The starting design was a 116-residue nanobody (VHH) directed at a carbonic anhydrase from Candidatus Falkowbacteria, and it had no reliably predicted position on that target. Nothing was measured in the laboratory: structures and outcomes alike were computed.

Target sequence, possibly one domain of the protein: MSHTCNSLLLTCIDFRFNEAIRDWAKEQGLIKDFDLVSLAGAQKNFLDEDTKSVALKQLEISSRLHGIKTVLLVAHQDCGAYGGSKAFASWDEEKAKYAEDLEKAESLIKERFSILAVRKLILTFDANMNVELKEILKP

Starting nanobody: EVKLVESGGGLVQPGGSLRLSCAASGSTSGLNVMGWYRQTPGKQRDLVADITKGGFPLYGDSVKGRFTISRDNTKNTVYLQMNSLKPEDTAVYYCYGRVINEGDYWGQGTQVTVSS

This is the structural model for those sequences.
């Protein structure tokens, strides 16, 4: 039986999003094919000196032991590590900050692990407070 | 076990288009990621594009906006539409497949040459 998986999914500890992440992974056929890393602030962990070495170490381990090819960086709306949505003037500003930090994290990951691809994703609330997971597209 | 068979490579002029196809056969029920890598002599294989069973594509930076990956899960076939081809796209293109609990599979490769 193979001890390899395709991806490492890195997400925040925020409990509101666990089901949506699993449902999305199931839809993509990734169940039993990704390592899970849950760290408060998700992508921010690559940009903070106190947490950067820990976050990068997870990627090193999954690459070496499980042969991952892709890192799934999952940001989420109303992230407490950013002060929540109230810390921003608008959703557009909040989303732009997450997109900026996701891009910085991607650059660091590709510098250190040139063979890894990175997918940038975001969890958002719709009008009914249901959670959606989407790729975050840079305008 | 899975076999991956590519088709559609060839010689094309700069600015031209090609469409690659890759059909998977065998034990394909766990075939969750399919895609394309390319390799030039003396270099590592680079991701061109891949796509999940759910249809979620990922593109390498050098091909984004010019190439489109798609997948037909009923035929276990992945397609790569390559538009606006450049000489630097010249490479051997390998079909890639990943099967849960079995690992990675590669096709034999097909040559794409972009030259005037």
């Amino acid at each position: 039986m193979s001890h390899t998986c395709n991806s490492l999914l890195l997400t925040c500890i925020d409990f509101r999003f666990n089901e949506a992440i699993r449902d999305w992974a199931k839809e993509q056929g990734l169940i039993k094919d990704f390592d899970l890393v849950s760290l408060a602030g998700a992508q921010k962990n690559f940009l903070d000196e106190d947490t950067k070495s820990v976050a990068l170490k997870q990627l090193e381990i999954s690459s070496r032991l499980h042969g991952i090819k892709t890192v799934l960086l999952v940001a989420h709306q109303d992230c407490g590590a950013y002060g929540g949505s109230k810390a921003f003037a608008s959703w557009d500003e909040e989303k732009a900050k997450y997109a900026e930090d996701l891009e910085k994290a991607e650059s660091l990951i590709k510098e250190r692990f040139s063979i890894l691809a990175v997918r940038k994703l975001i969890l958002t609330f719709d009008a009914n407070m249901n959670v959606e997971l989407k790729e975050i597209l840079k305008p | 076990e899975v076999k991956l068979v590519e088709s559609g490579g060839g010689l094309v002029q700069p600015g031209g288009s090609l469409r690659l196809s890759c059909a998977a056969s065998g034990s394909t029920s766990g075939l969750n990621v399919m895609g394309w890598y390319r390799q030039t002599p003396g270099k590592q294989r680079d991701l061109v594009a891949d796509i999940t069973k759910g249809g979620f594509p990922l593109y390498g930076d050098s091909v984004k906006g010019r190439f489109t990956i798609s997948r037909d899960n009923t035929k276990n076939t992945v397609y790569l539409q390559m538009n606006s081809l450049k000489p630097e796209d010249t490479a051997v293109y390998y079909c890639y497949g990943r099967v849960i609990n079995e690992g990675d599979y590669w096709g034999q490769g097909t040559q794409v040459t972009v030259s005037s």

Residues are numbered sequentially along each chain, without an antibody numbering scheme. Every substitution was made in the binder, and each variant was compared with the parent sequence, meaning the best design up to that point.

## Variant 1: positions 57 and 102

Changing P to K at position 57 in CDR2 and E to D at position 102 in CDR3 compromised predicted affinity. One substitution replaced a rigid ring with a flexible cation, and the other shortened an acid. Neither design docked convincingly, so no contact could account for the loss.

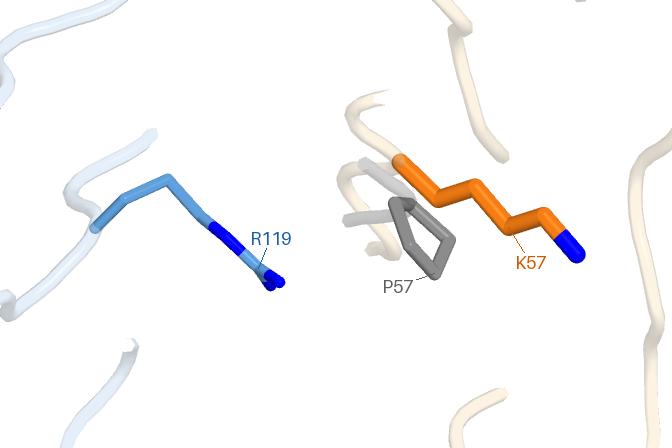
P to K at position 57 near target R119, with the old side chain in gray, the new one in orange and target residues in blue. Throughout, dashed lines are the polar contacts of just the one model drawn; the text counts only contacts that most of the models share.

## Variant 2: position 33

Introduced into CDR1, V to A at position 33 was a setback for predicted binding. Alanine offers less nonpolar surface than valine, but with both poses uncertain, it was unclear whether that surface met the target.

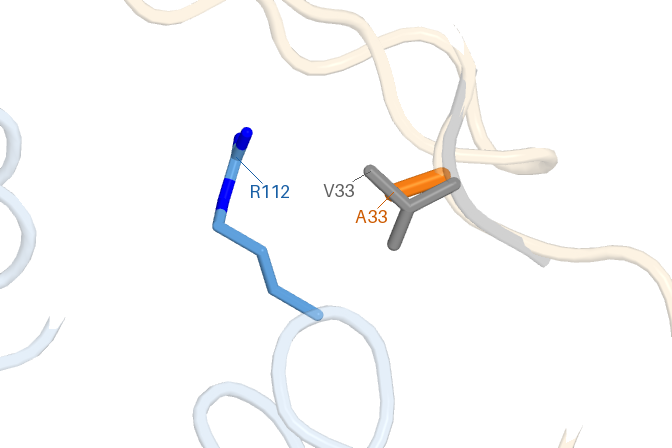
V to A at position 33 with target R112, the old binder overlaid on the new pose.

## Variant 3: positions 98 and 101

For the binder carrying R to Q at position 98 and N to K at position 101, modelled association was disfavored relative to the parent sequence. The pair effectively moved a positive charge along CDR3. No dependable interface emerged, and the two effects could not be separated.

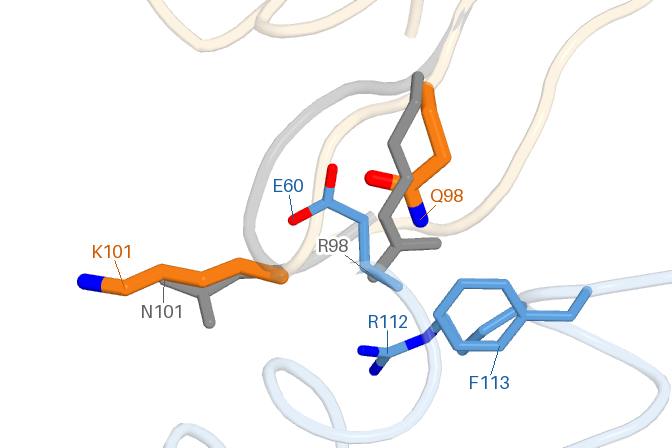
R to Q at position 98 and N to K at position 101 with target E60, R112 and F113, the old binder overlaid on the new pose.

## Variant 4: position 57

The substitution of P to E at position 57 lowered predicted affinity, and the binder's placement remained unsettled. Variants with either charge here had now lost ground, which might reflect a preference for proline's restraint on CDR2, although lysine had not been tried alone.

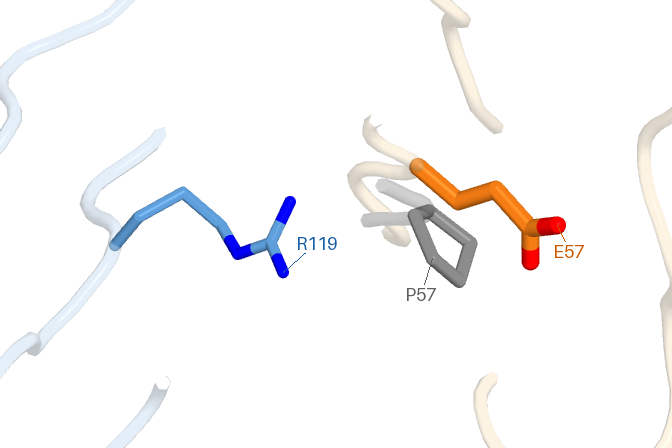
P to E at position 57 near target R119.

## Variant 5: positions 56 and 104

Together, F to T at position 56 and D to N at position 104 set back computed binding. CDR2 lost an aromatic ring and CDR3 a negative charge. Either could have mattered, and there was no trustworthy pose to distinguish them.

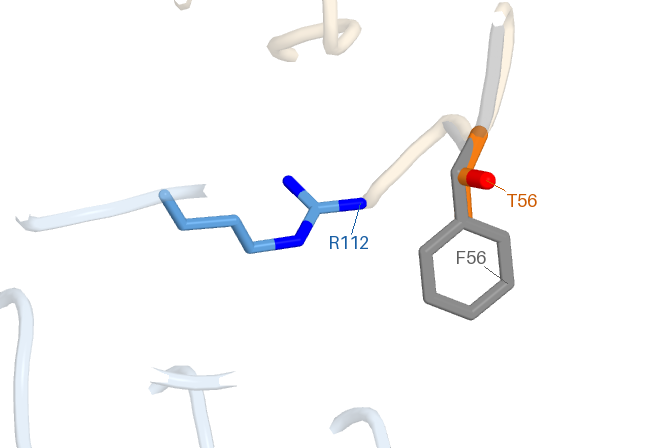
F to T at position 56 with target R112, the old binder overlaid on the new pose.

## Variant 6: position 101

With N to S at position 101, predicted association was less favorable than for the parent sequence. This CDR3 side chain became smaller while staying polar. Both complexes were too uncertain to explain the result.

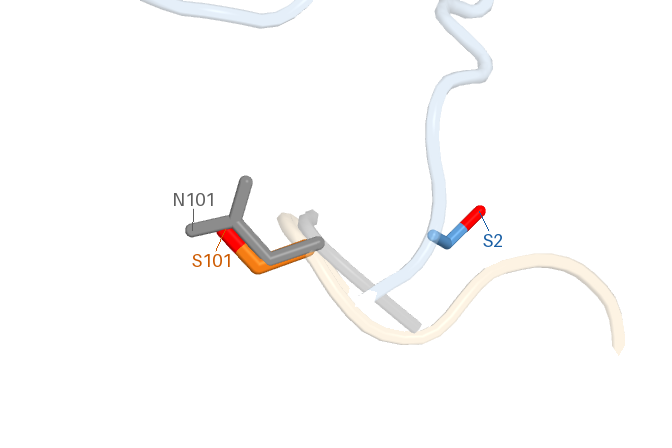
N to S at position 101 near target S2.

## Variant 7: position 103

Changing G to R at position 103 weakened computed affinity. Arginine added bulk and charge to CDR3 and narrowed the backbone conformations open to it, but without a settled pose these were only possible causes.

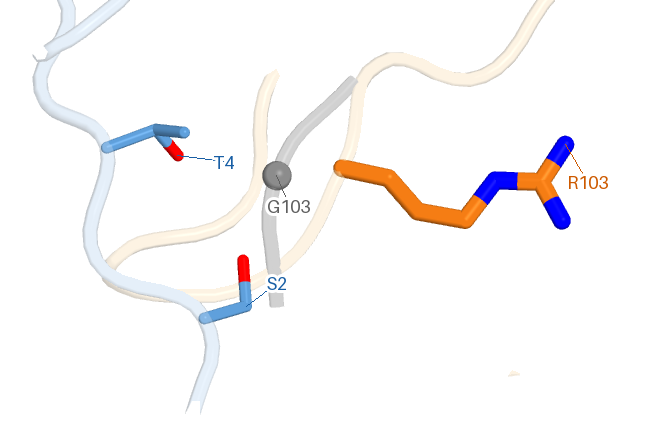
G to R at position 103 near target S2 and T4.

## Variant 8: positions 54 and 101

Introduced as a pair, G to K at position 54 and N to G at position 101 were detrimental to predicted binding. CDR2 gave up a flexible glycine while CDR3 gained one. Again there were no reliable contacts to interpret, and the starting design remained the parent sequence.

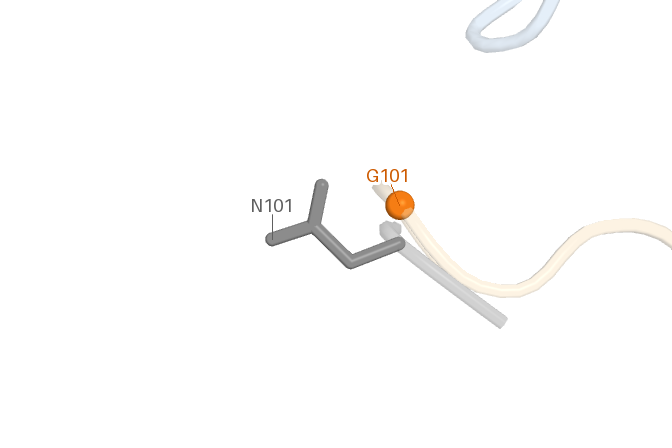
N to G at position 101, the old binder overlaid on the new pose, with no target residue close enough to draw.

## Variant 9: position 55

For the binder carrying G to N at position 55, modelled association was favored over the parent sequence. The nanobody now had a discernible pose, in which N55 of CDR2 only grazed Q28 on a target helix. So slight a contact hardly explained the gain. Asparagine tolerates some of the turn conformations usually taken by glycine while being less flexible, so it may have steadied the loop. The substitution was carried forward.

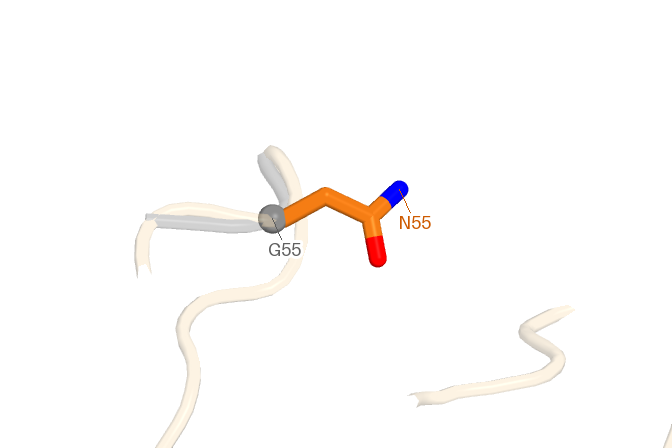
G to N at position 55, with no target residue close enough to draw.

## Variant 10: position 32

The substitution of N to D at position 32 severely compromised predicted affinity. In the parent sequence, N32 of CDR1 lay against target G29 and hydrogen-bonded to its backbone, whereas the variant could not be placed reliably. Aspartate has nearly the shape of asparagine but lacks its amide donor. A plausible reading is that a backbone carbonyl needed that donor and was poorly matched by a negative charge.

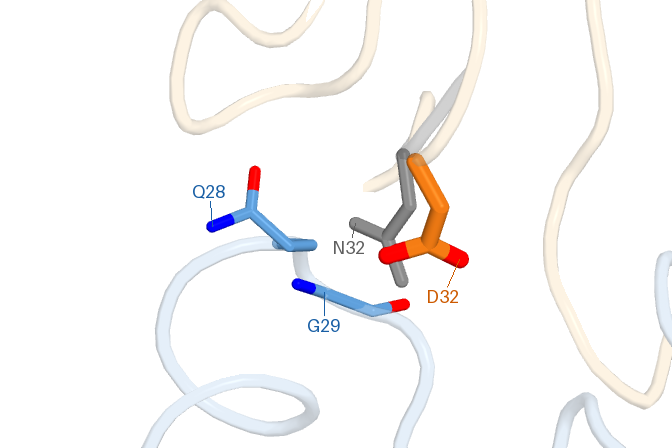
N to D at position 32 with target Q28 and G29, the variant overlaid on the earlier pose.

## Variant 11: positions 33 and 100

Introduced together, V to I at position 33 and I to T at position 100 improved predicted binding. In CDR1, V33 had only brushed target N6 and L30, and isoleucine, one carbon larger, packed against both. In CDR3, I100 had rested on target K32 and D33. The smaller T100 kept the contact with K32, while binder R98 came to lie against D33.

Isoleucine may have filled a gap, and threonine may have suited a charged loop better than a purely hydrocarbon side chain. Neither was tested alone, and both entered the parent sequence.

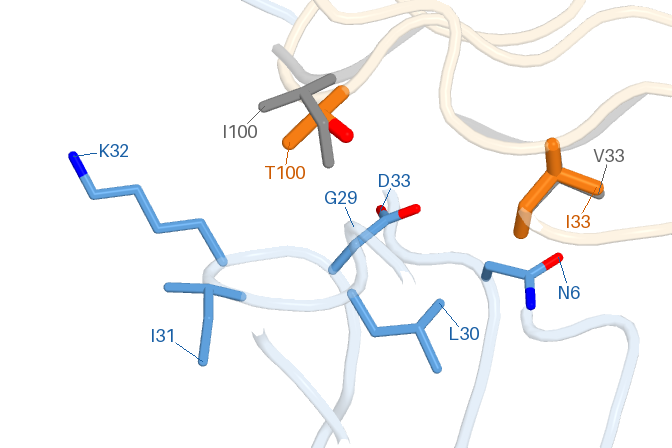
V to I at position 33 and I to T at position 100 among target N6, G29, L30, I31, K32 and D33.

## Variant 12: positions 50 and 104

With D to Y at position 50 and D to E at position 104, computed association was disfavored relative to the parent sequence. D50 in CDR2 had made no consistent target contact, whereas tyrosine hydrogen-bonded to target N6 and T70. In CDR3, E104 preserved the salt bridge to target K69, and elsewhere binder L58 gained packing against target A117.

These contacts did not explain the decline. Accommodating the ring or the longer acid may have cost more than the new interactions returned, and neither substitution was kept.

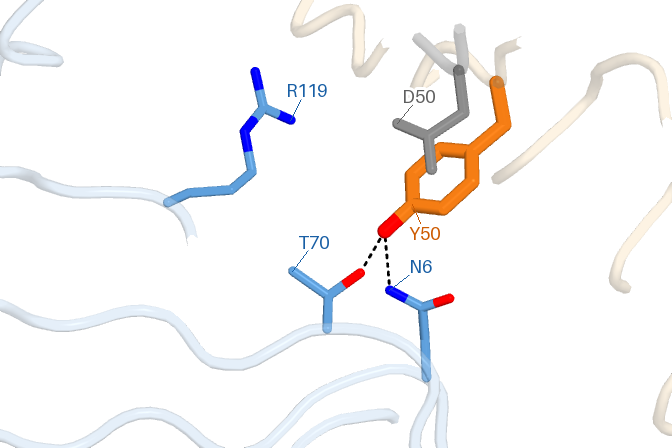
D to Y at position 50 near target N6, T70 and R119.

## Variant 13: positions 58 and 101

Changing L to V at position 58 and N to S at position 101 boosted predicted affinity. In CDR2, valine sat against target R119 as leucine had. In CDR3, N101 had packed against target M1 and shared a main-chain hydrogen bond with target S2, while serine merely skimmed target M1 and K32. Contacts also shifted elsewhere: binder Y37 met target K69, binder F56 exchanged target E135 for L72, and binder R98 lost its packing against target N6.

A small reseating may have helped, since leucine is a more natural partner for a phenyl ring than glutamate is. The serine substitution alone had been unfavorable in the starting design, but that different background could not establish valine as the cause here. Both substitutions were carried forward.

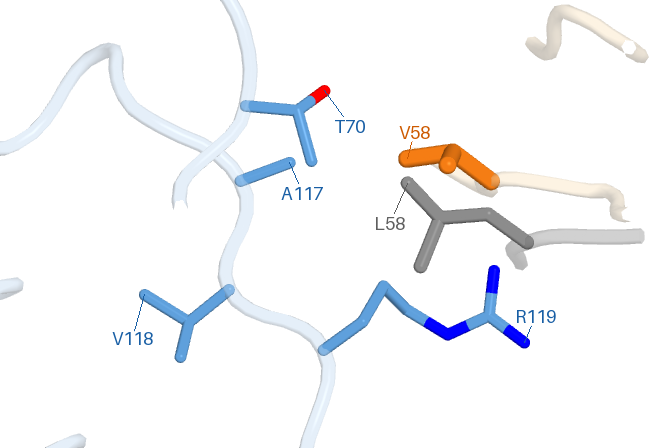
L to V at position 58 near target T70, A117, V118 and R119.

## Variant 14: position 98

Introduced into CDR3, R to P at position 98 was a major setback for predicted binding. Although close to the like charge of target K69, arginine had formed a salt bridge with target D33, hydrogen-bonded to the side chain and backbone of T4, and packed against T4, C5 and D33. Proline could supply none of those polar interactions and may also have distorted the loop. The variant had no credible pose and was set aside.

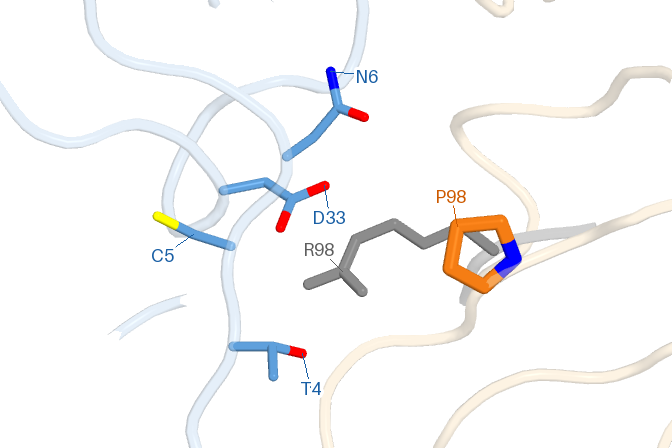
R to P at position 98 with target T4, C5, N6 and D33, the variant overlaid on the earlier pose.

## Variant 15: position 50

For the binder carrying D to P at position 50, modelled association was strongly disfavored relative to the parent sequence. D50 had made only glancing contact with target N6, too little to explain why the pose became uncertain. This position normally lies in a strand leading into the CDR2 loop, where proline, lacking a backbone NH, could have disturbed the nanobody's own structure.

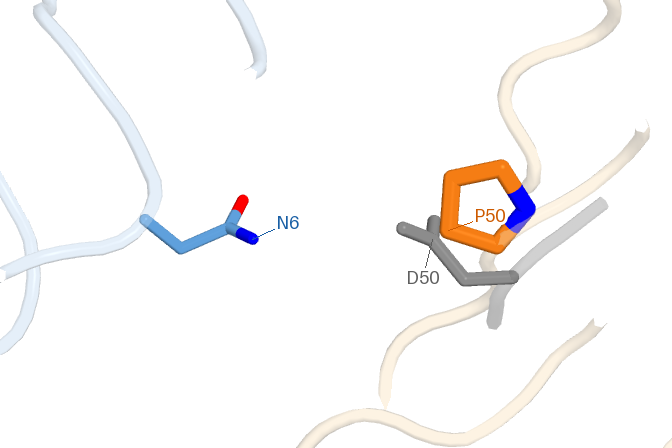
D to P at position 50 near target N6.

## Variant 16: position 96

The substitution of Y to W at position 96 sharply reduced predicted affinity. At the base of CDR3, tyrosine had hydrogen-bonded to target K69, whereas tryptophan only leaned against it. A tyrosine hydroxyl can accept a hydrogen bond from lysine, and an indole has no equivalent acceptor. The lost bond, perhaps compounded by the larger ring, was the likely cause.

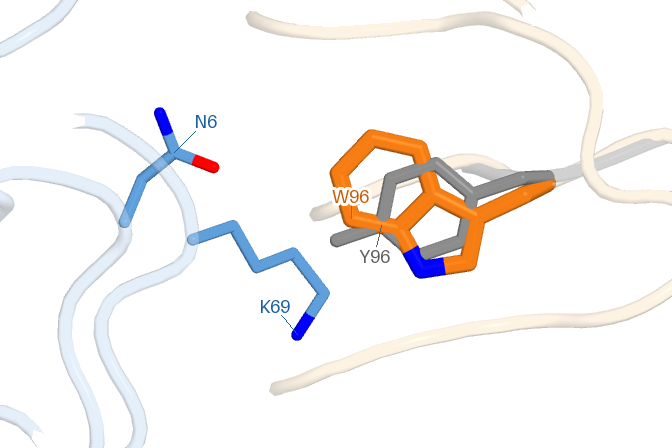
Y to W at position 96 near target N6 and K69.

## Variant 17: positions 32 and 101

Together, N to E at position 32 and S to K at position 101 were a large setback for computed binding. N32 had hydrogen-bonded to the backbone of target G29, and S101 had lightly touched target M1 and K32. The variant no longer docked convincingly. This echoed the result with aspartate and suggested again that an acid suited position 32 poorly, although a new lysine near target K32 could also have contributed.

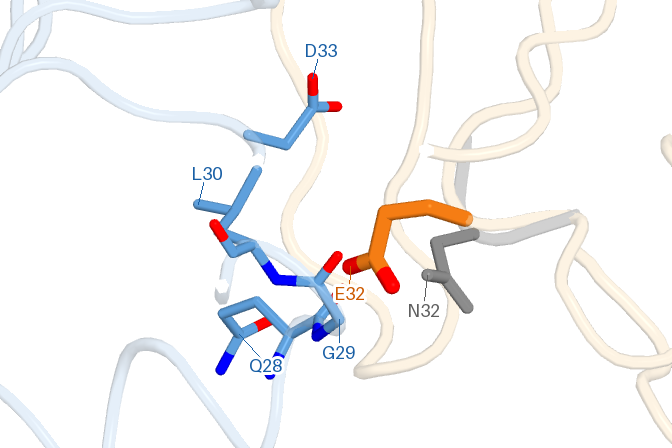
N to E at position 32 with target Q28, G29, L30 and D33, the variant overlaid on the earlier pose.

## The resulting design

The best design overall was variant 13: EVKLVESGGGLVQPGGSLRLSCAASGSTSGLNIMGWYRQTPGKQRDLVADITKGNFPVYGDSVKGRFTISRDNTKNTVYLQMNSLKPEDTAVYYCYGRVTSEGDYWGQGTQVTVSS

It carried V to I at position 33, G to N at position 55, L to V at position 58, I to T at position 100 and N to S at position 101. Its predicted binding was far better than that of the starting design, and its interface was modelled with moderate confidence.

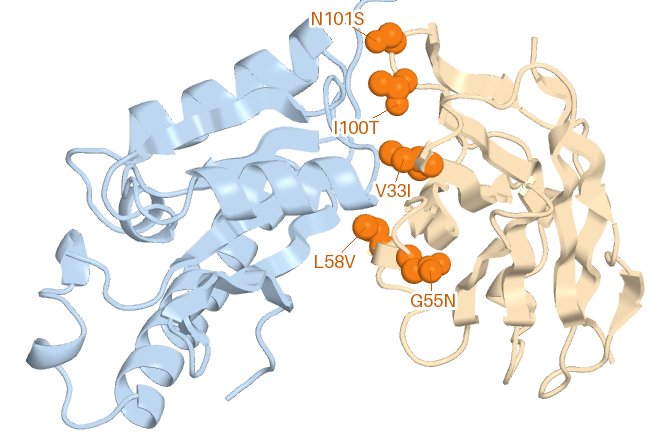
The whole final complex, with the target in pale blue, the binder in pale orange and side chains that differ from the start as orange spheres.

Against this target, the predictions favored precisely matched polar groups. The clearest cases were a neutral amide at binder position 32 for the backbone of target G29, a tyrosine at 96 for target K69, and an arginine at 98 for target T4 and D33. Acids at binder positions 104 and 61 formed salt bridges with target K69 and K110, respectively, although their contributions were never isolated.

CDR2 supplied much of the modelled packing. Its aromatic F56 lay against target W24, L72, R119 and L121, its P57 and V58 engaged target R119, and its T52 and K53 met target Q28. The favored background also had asparagine at 55, isoleucine at 33 against target N6, and small polar residues at 100 and 101, though the last three arrived only in paired substitutions.

The predictions argued against acids at position 32, proline at 50 or 98, and tryptophan at 96. They favored keeping the hydrogen-bonding groups at 32, 96 and 98 intact and making modest changes of size and polarity around them.